# A minibinder against a Sphingobacterium response regulator receiver domain

The binder covers a patch of helices and loops where hydrophobic side chains and a proline lie among asparagines, aspartates and lysines. This surface belongs to the target, a response regulator receiver domain-containing protein from Sphingobacterium.

Target sequence: MGSTNTIKIRTVTLVDDNAILRVIFSNMIKSFPDFPLQINLFENALDALEYFENKKENLDPSSEIIFVDINMPFMTGWEMMDKLEEFGHDFLNLLNIYIISSSTSRTDREQIQDYPFIDGYILKPIDKLKLYELIRKLNNEA

Starting binder, 65 residues: SAEVRELLEQIRALVEEYDRQGGKSDSLFDTIVDYMSAVLKKYGDSEEAREVAALMRDLVAKRAQ

Modelled complex:
Amino acid sequence: MGSTNTIKIRTVTLVDDNAILRVIFSNMIKSFPDFPLQINLFENALDALEYFENKKENLDPSSEIIFVDINMPFMTGWEMMDKLEEFGHDFLNLLNIYIISSSTSRTDREQIQDYPFIDGYILKPIDKLKLYELIRKLNNEA
Amino acid sequence: SAEVRELLEQIRALVEEYDRQGGKSDSLFDTIVDYMSAVLKKYGDSEEAREVAALMRDLVAKRAQ
């Protein structure tokens, strides 16, 4: 049996400074048909990092899926990845991290190689069906 | 605004993909409606929202055929 019936990933987080996209994403997650999901929405990397610091301090063992936009003011998605790496390997194993971008630039694709803990790279727009398939896949593999 | 213009470009890309798949995908249609509805709700009076409304009317008309 390759997976259990236990839902392992129940929280999905989006870090993106676009307020309309955060609403769209929230509605997509609330509409997920298979099981209830909790959603976290952050408009910047600093607020997201505070959440993850509290998760680590509270010894919260739950796994999450994290979507992080590259182009945010003050702290980019890449700079957020630098900070998140400092939390340590054991903590990072709780996170299923996906970078999102409007661009397929060579620079961005090359830069992801500096972050082996990032699980993937997703081009905007966020497709509801593909989002749901990812959530299902990760719960079957987790 | 830059937020709305970014989303308008994403809506155009979704509609292009919907058309490329034959204009029958229920899941892609739902995605497009989610994007369009959010833009229209937030920015209903803008020039970008008028373009979205026009795209929505065209999309619905094509699908009804």
């Amino acid at each position: 049996m390759g997976s259990t019936n236990t839902i392992k990933i129940r929280t999905v987080t989006l870090v993106d400074d676009n307020a309309i996209l955060r609403v769209i994403f929230s509605n997509m997650i609330k509409s997920f048909p298979d099981f209830p999901l909790q959603i976290n929405l952050f408009e910047n990397a600093l607020d997201a990092l505070e959440y993850f610091e509290n998760k680590k301090e509270n010894l919260d063992p739950s796994s999450e899926i994290i979507f992080v936009d590259i182009n945010m003011p003050f702290m980019t998605g890449w700079e957020m990845m630098d900070k998140l790496e400092e939390f340590g390997h054991d903590f990072l194993n709780l996170l299923n991290i996906y970078i999102i971008s409007s661009s397929t630039s060579r620079t961005d694709r090359e830069q992801i190689q500096d972050y082996p803990f990032i699980d993937g790279y997703i081009l905007k727009p966020i497709d509801k069906l593909k989002l749901y398939e990812l959530i299902r896949k990760l719960n079957n593999e987790a | 605004s830059a937020e709305v213009r970014e989303l308008l470009e994403q809506i155009r890309a979704l509609v292009e993909e919907y058309d490329r798949q034959g204009g029958k995908s229920d899941s892609l249609f739902d995605t497009i409606v989610d994007y369009m509805s959010a833009v229209l709700k937030k920015y209903g009076d803008s020039e970008e929202a008028r373009e979205v409304a026009a795209l929505m009317r065209d999309l619905v008309a094509k699908r009804a055929q």

The binder's first helix runs past target Asn18, Ile20, Lys124 and Pro125, while its second covers target Leu21, Ile24, Met28 and Lys128. All structures here are predictions, and changes in binding are computed from them rather than measured. Each mutant is built on the working design, the best binder so far. Edited residues are always the binder's, and the partners they touch are the target's.

Mutant 1 changes glutamate 6 to tyrosine and tyrosine 35 to phenylalanine. Glu6, on the first helix, hydrogen-bonds to target Asn18 and forms a salt bridge with Lys124. Tyr35, on the second, lies against target Leu21, Ile24, Met28 and Pro125 and hydrogen-bonds to the Ile126 backbone. The mutant ranks far worse, with no reliable placement on the target. Phenylalanine lacks the hydroxyl that probably anchors the tyrosine ring, though the edit at position 6 may also contribute.

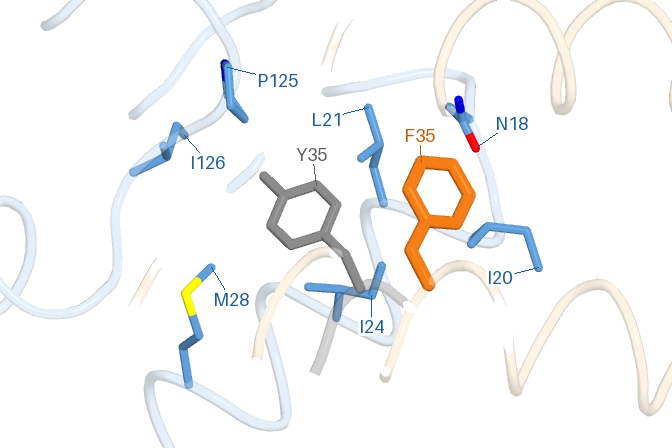
Tyrosine 35 to phenylalanine, with the old side chain gray, the new one orange and target residues including Ile24, Met28 and Ile126 blue. Each close-up shows one of several predicted models, with close polar atoms joined by dashes; only those that persist from model to model count as bonds in the text.

Mutant 2 takes glutamate 3 to leucine and tyrosine 35 to valine. Glu3, early in the first helix, hydrogen-bonds with target Asn18 and the Ala19 backbone, while Tyr35 covers the hydrophobic patch. The modelled interaction gets far weaker, and no dependable complex emerges. Neither new side chain can hydrogen-bond, and valine is probably too short to replace the ring.

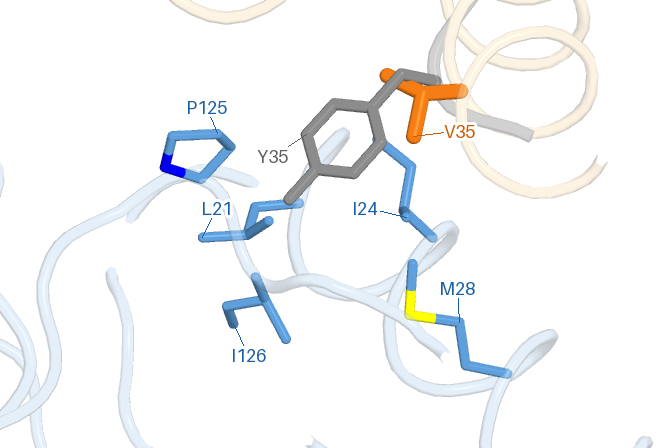
Tyrosine 35 to valine, overlaid on the working design's pose beside target Leu21, Ile24, Met28 and Pro125.

Mutant 3 combines glutamate 3 to aspartate, glutamate 6 to alanine, glutamine 10 to glutamate and aspartate 30 to glutamine. Both original glutamates contact target Asn18, Gln10 rests on Lys124 and Pro125, and Asp30 grazes Lys128. This is a much poorer predicted binder, and its position is uncertain. Altering so much of the first helix's polar face may unseat it, but no single edit can be blamed.

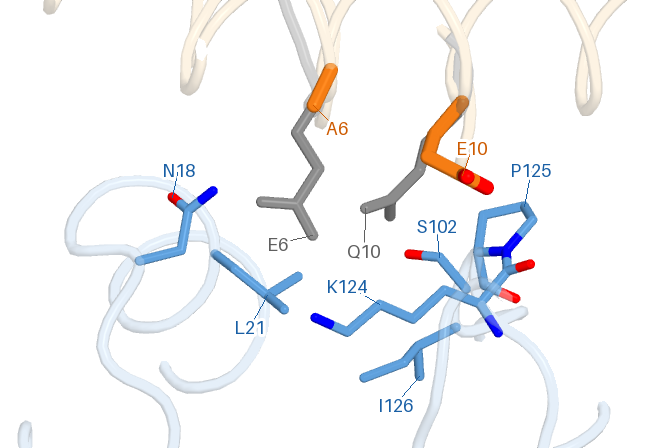
Glutamine 10 to glutamate and glutamate 6 to alanine, overlaid on the working design's pose near target Asn18, Lys124 and Pro125.

Mutant 4 changes glutamate 6 to valine, leucine 7 to phenylalanine, leucine 28 to tyrosine and aspartate 34 to leucine. Glu6 and Asp34 pair with target Lys124 and Lys128 respectively, Leu7 touches Ile20, and Leu28 brushes Asp127. It ranks far lower. There is no trustworthy geometry to explain why, although a ring at position 7 may be too bulky for the space beside target Ile20.

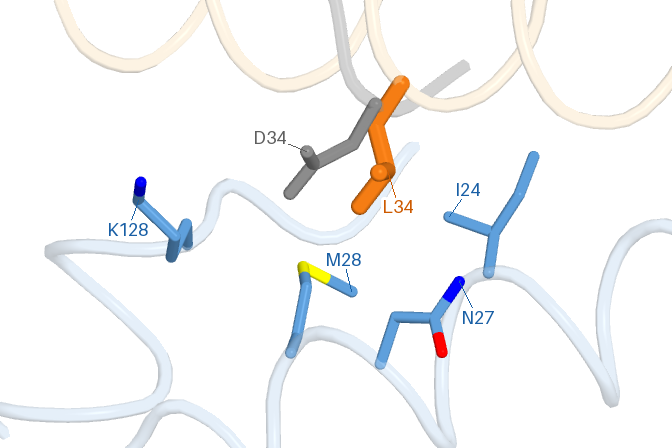
Aspartate 34 to leucine, with target Ile24, Asn27, Met28 and Lys128.

Mutant 5 takes threonine 31 to tyrosine and tyrosine 35 to isoleucine. The original residues, a turn apart on the second helix, hydrogen-bond to the target backbone at Lys128 and Ile126 respectively. The modelled interaction becomes much weaker, with no settled arrangement. A plausible reading is that isoleucine loses the bond to Ile126 and that a tyrosine one turn away cannot make up for it.

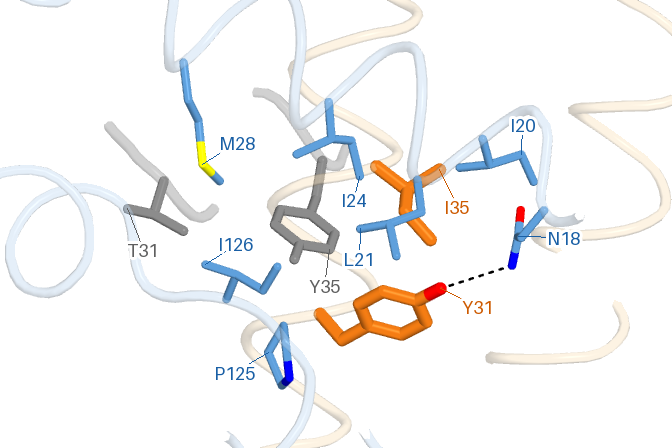
Tyrosine 35 to isoleucine and threonine 31 to tyrosine, with target Ile24, Met28, Pro125 and Ile126.

Mutant 6 combines glutamate 3 to aspartate, alanine 13 to methionine, threonine 31 to asparagine and tyrosine 35 to histidine. Ala13 touches target Pro125, and the other three bond to the target backbone at Ala19, Lys128 and Ile126. The result ranks far worse and cannot be placed with confidence. Histidine is shorter and more polar than tyrosine and may suit the hydrophobic patch poorly, though the other edits cloud that inference.

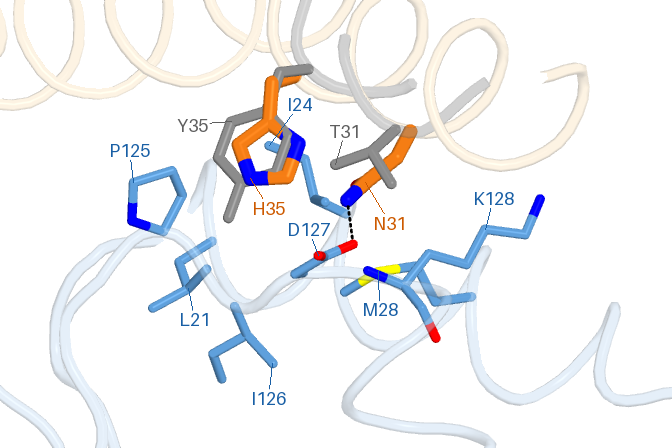
Tyrosine 35 to histidine and threonine 31 to asparagine, with target Met28, Pro125, Ile126 and Lys128.

Mutant 7 changes alanine 13 to valine and aspartate 30 to asparagine. Ala13 sits against target Pro125, and Asp30 only just reaches Lys128. The mutant ranks lower, so the starting sequence remains the working design. Val13 still touches Pro125, while Asn30 has no lasting partner. Removing a negative charge near the lysine may cost some attraction, but the valine's effect cannot be separated.

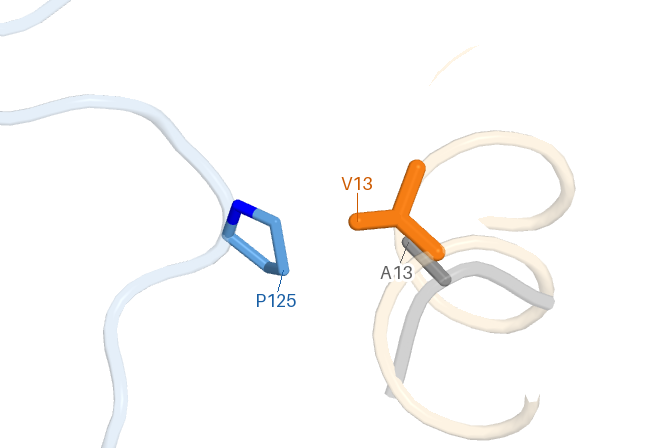
Alanine 13 to valine, beside target Pro125.

Mutant 8 takes glutamate 3 to glutamine and leucine 7 to isoleucine. Glu3 engages target Asn18 and Ala19, and Leu7 touches only Ile20. This is a far better predicted binder and becomes the working design. Gln3 keeps the earlier contacts and adds a hydrogen bond to the target Asp17 backbone, probably because an amide can donate where a carboxylate only accepts. Ile7 meets target Asn18, Ile20, Leu21 and Ile24, suggesting that branching nearer the backbone fits this surface. Binder Val4 now reaches Ile20 too, while Glu6 retains only its bond to Asn18. The two edits share the credit.

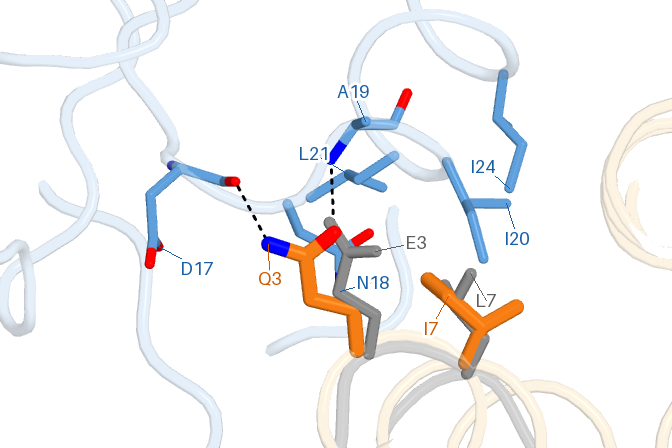
Glutamate 3 to glutamine and leucine 7 to isoleucine, with target Asp17, Asn18, Ala19, Ile20, Leu21 and Ile24.

Mutant 9 changes glutamine 10 to histidine and aspartate 34 to phenylalanine. Gln10 lies along target Lys124 and Pro125, and Asp34 forms a salt bridge with Lys128. The modelled interaction gets far weaker, and the pair is not kept. With no credible pose, the cause is open, but a rigid histidine ring may follow the target loop less well than flexible glutamine.

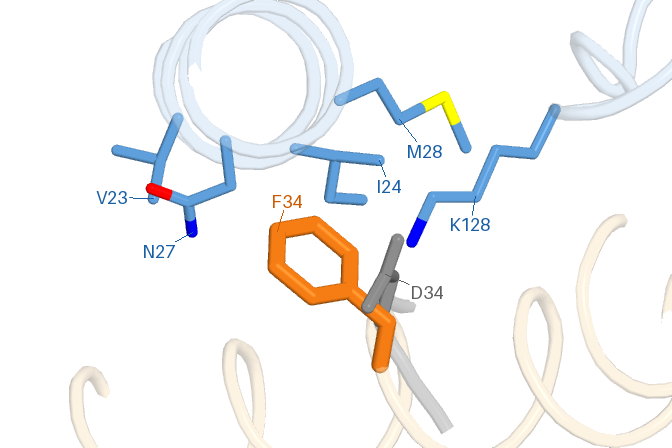
Aspartate 34 to phenylalanine, overlaid on the working design's pose near target Ile24, Asn27, Met28 and Lys128.

Mutant 10 combines glutamine 3 to alanine, valine 4 to isoleucine, glutamate 6 to lysine and aspartate 34 to threonine. Gln3 bonds to target Asp17, Asn18 and Ala19, Val4 touches Ile20, Glu6 bonds to Asn18, and Asp34 pairs with Lys128. The ranking is about the same, and the working design stands. Ala3 keeps only its backbone bond to Asn18, which Lys6 merely skims, while Ile4 stays on Ile20 and Thr34 meets Met28. Either new packing offsets the lost polar contacts, or those contacts contribute little.

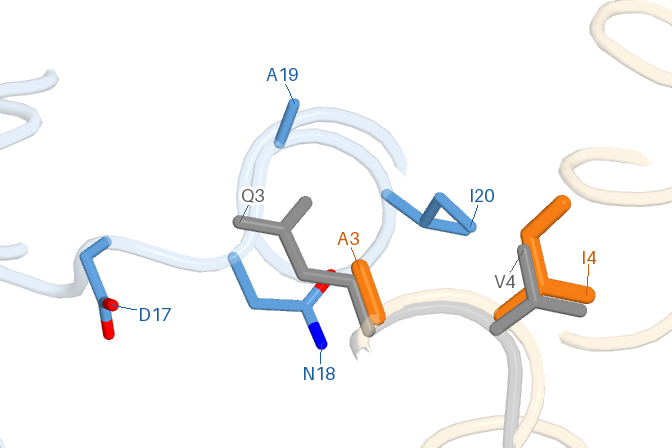
Glutamine 3 to alanine and valine 4 to isoleucine, with target Asp17, Asn18, Ala19 and Ile20.

Mutant 11 takes glutamate 6 to alanine and isoleucine 7 to leucine. Glu6 hydrogen-bonds to target Asn18, and Ile7 nestles among Asn18, Ile20, Leu21 and Ile24. It ranks far lower, with no well-defined complex. Since mutant 10 gives up Glu6 without an overall penalty, the return to leucine is the likelier cause, although alanine at position 6 is never tested alone.

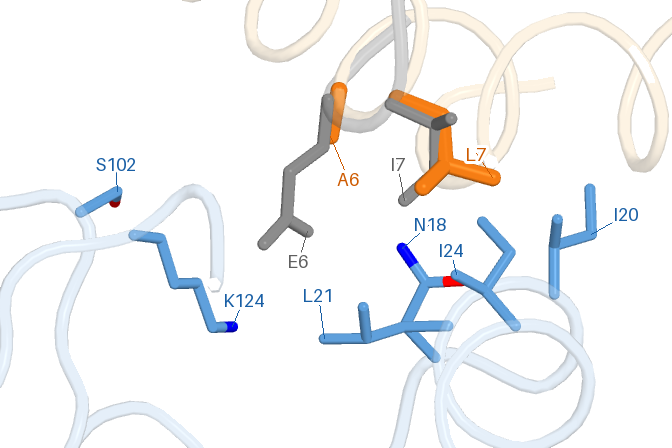
Isoleucine 7 to leucine and glutamate 6 to alanine, with target Asn18, Ile20, Leu21, Ile24 and Lys124.

Mutant 12 changes aspartate 30 to glutamate, aspartate 34 to phenylalanine, alanine 38 to proline and alanine 54 to arginine. Asp34 pairs with target Lys128 and Ala38 touches Ile24, while Asp30 and the third helix's Ala54 have no steady partner. The modelled interaction gets stronger, and all four edits enter the working design. The longer Glu30 takes over the salt bridge to Lys128, and Phe34 spreads across target Asn27, Met28, Ser31 and Lys128. Pro38 touches Val23 as well as Ile24, and Arg54 makes no persistent contact. The gain probably comes from covering more of the target helix while keeping the lysine paired. Phe34 is also in mutant 9, so that loss may reflect His10 or the lack of these companion edits.

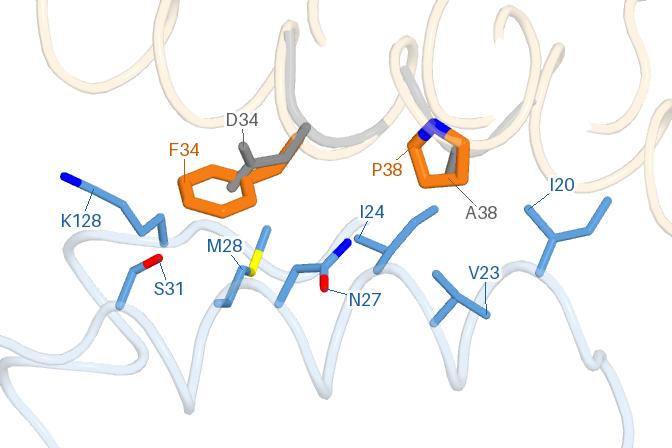
Aspartate 34 to phenylalanine and alanine 38 to proline, with target Val23, Ile24, Asn27, Met28, Ser31 and Lys128.

Mutant 13 takes isoleucine 7 to methionine and glutamate 30 to aspartate. Ile7 fills the space by target Ile20, Leu21 and Ile24, and Glu30 pairs with Lys128. The result is a much poorer predicted binder. It shifts on the target, and neither new residue holds a contact. Unbranched methionine may lack the shape to seat the first helix, and aspartate seems too short to hold the lysine.

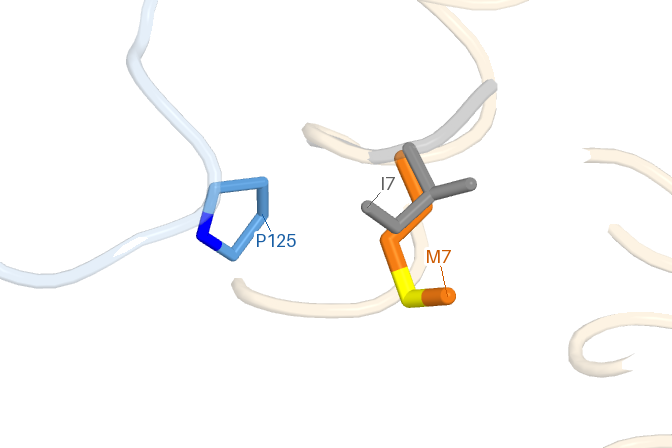
Isoleucine 7 to methionine, with the working design overlaid on the mutant's pose and target Pro125 drawn.

Mutant 14 combines isoleucine 7 to tyrosine, leucine 14 to lysine, phenylalanine 34 to glutamine and tyrosine 43 to phenylalanine. Ile7 and the loop residue Tyr43 both touch target Ile20, Leu14 rests on Pro125, and Phe34 covers the area around Met28. The mutant ranks far worse, and its placement is unreliable. Crowding at position 7 and polar groups replacing hydrophobic ones at 14 and 34 are all plausible causes.

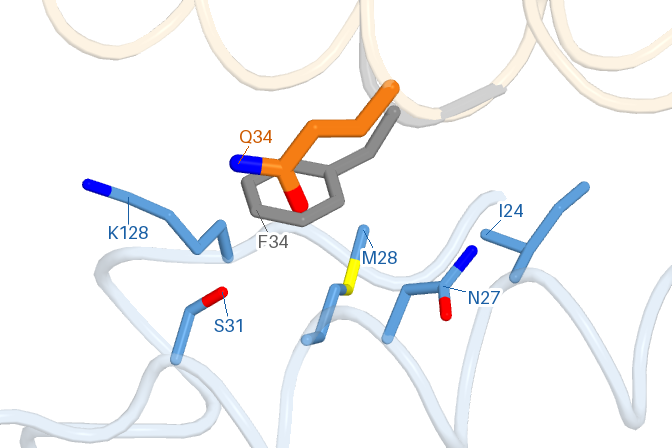
Phenylalanine 34 to glutamine, overlaid on the working design's pose near target Asn27, Met28, Ser31 and Lys128.

Mutant 15 changes glutamine 3 to serine, glutamine 10 to glutamate, serine 27 to glutamate and proline 38 to alanine. Gln3 bonds around target Asn18, Gln10 lies on Lys124 and Pro125, Ser27 touches Leu129, and Pro38 meets Val23 and Ile24. The modelled interaction is far weaker, with no convincing pose. Alanine is tolerated at positions 3 and 38 in earlier designs, so suspicion falls on the new glutamates, whose charges may be costly to bury.

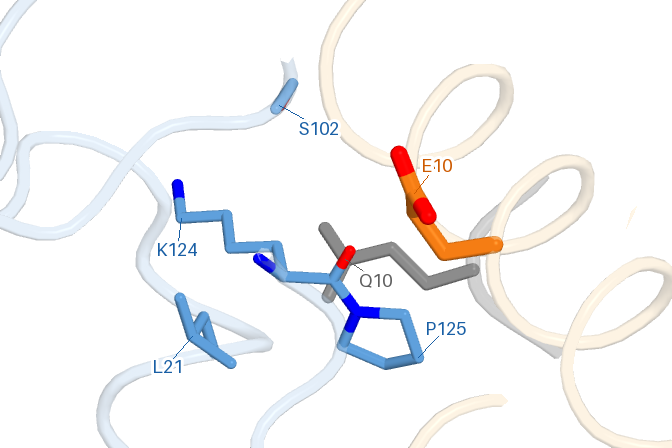
Glutamine 10 to glutamate, overlaid on the working design's pose near target Leu21, Ser102, Lys124 and Pro125.

Mutant 16 takes alanine 13 to isoleucine and tyrosine 43 to histidine. Ala13 touches target Pro125, and Tyr43 touches Ile20. The ranking is essentially unchanged, and neither edit is carried forward. Both new side chains keep the same partners, which suggests that these positions have room for variation.

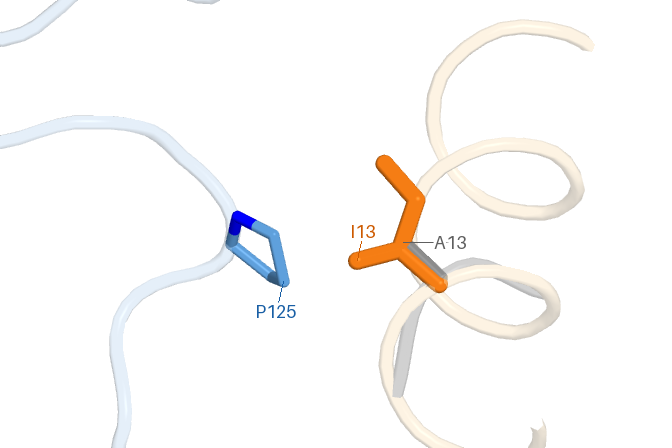
Alanine 13 to isoleucine, beside target Pro125.

The best design overall is mutant 12, which includes the edits of mutant 8 and so differs from the start at Gln3, Ile7, Glu30, Phe34, Pro38 and Arg54. It ranks far higher than the starting binder, and its interface is predicted with confidence.

Final sequence: SAQVREILEQIRALVEEYDRQGGKSDSLFETIVFYMSPVLKKYGDSEEAREVARLMRDLVAKRAQ

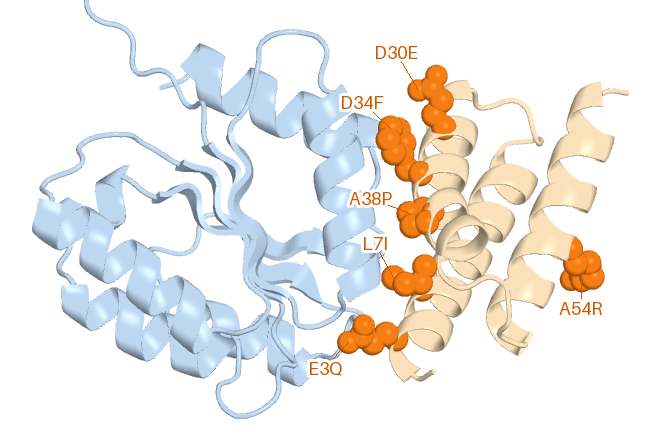
The whole final complex, with the target pale blue, the binder pale orange and side chains that differ from the start as orange spheres.

Against this target, the predictions favor closely fitted hydrophobic packing bordered by hydrogen bonds to the target backbone. On the binder's first helix, that means isoleucine at 7 against target Ile20, Leu21 and Ile24, a neutral glutamine at 10 along Lys124 and Pro125, and a nonpolar residue at 14. Glutamine at 3 suits the target backbone around Asp17, though it is not indispensable. On the second helix, they favor Tyr35 and Thr31 for their bonds to the target backbone, and the combination of Phe34 and Pro38 on the target helix with Glu30 reaching Lys128.

Binder positions 4, 6, 13 and 43 accept some substitutions. Every mutant that replaces Tyr35, Gln10 or Ile7, or puts a ring at position 7, ranks far lower. Those edits always come with others, so their separate costs are inferred, but they are the ones the predictions most consistently disfavor.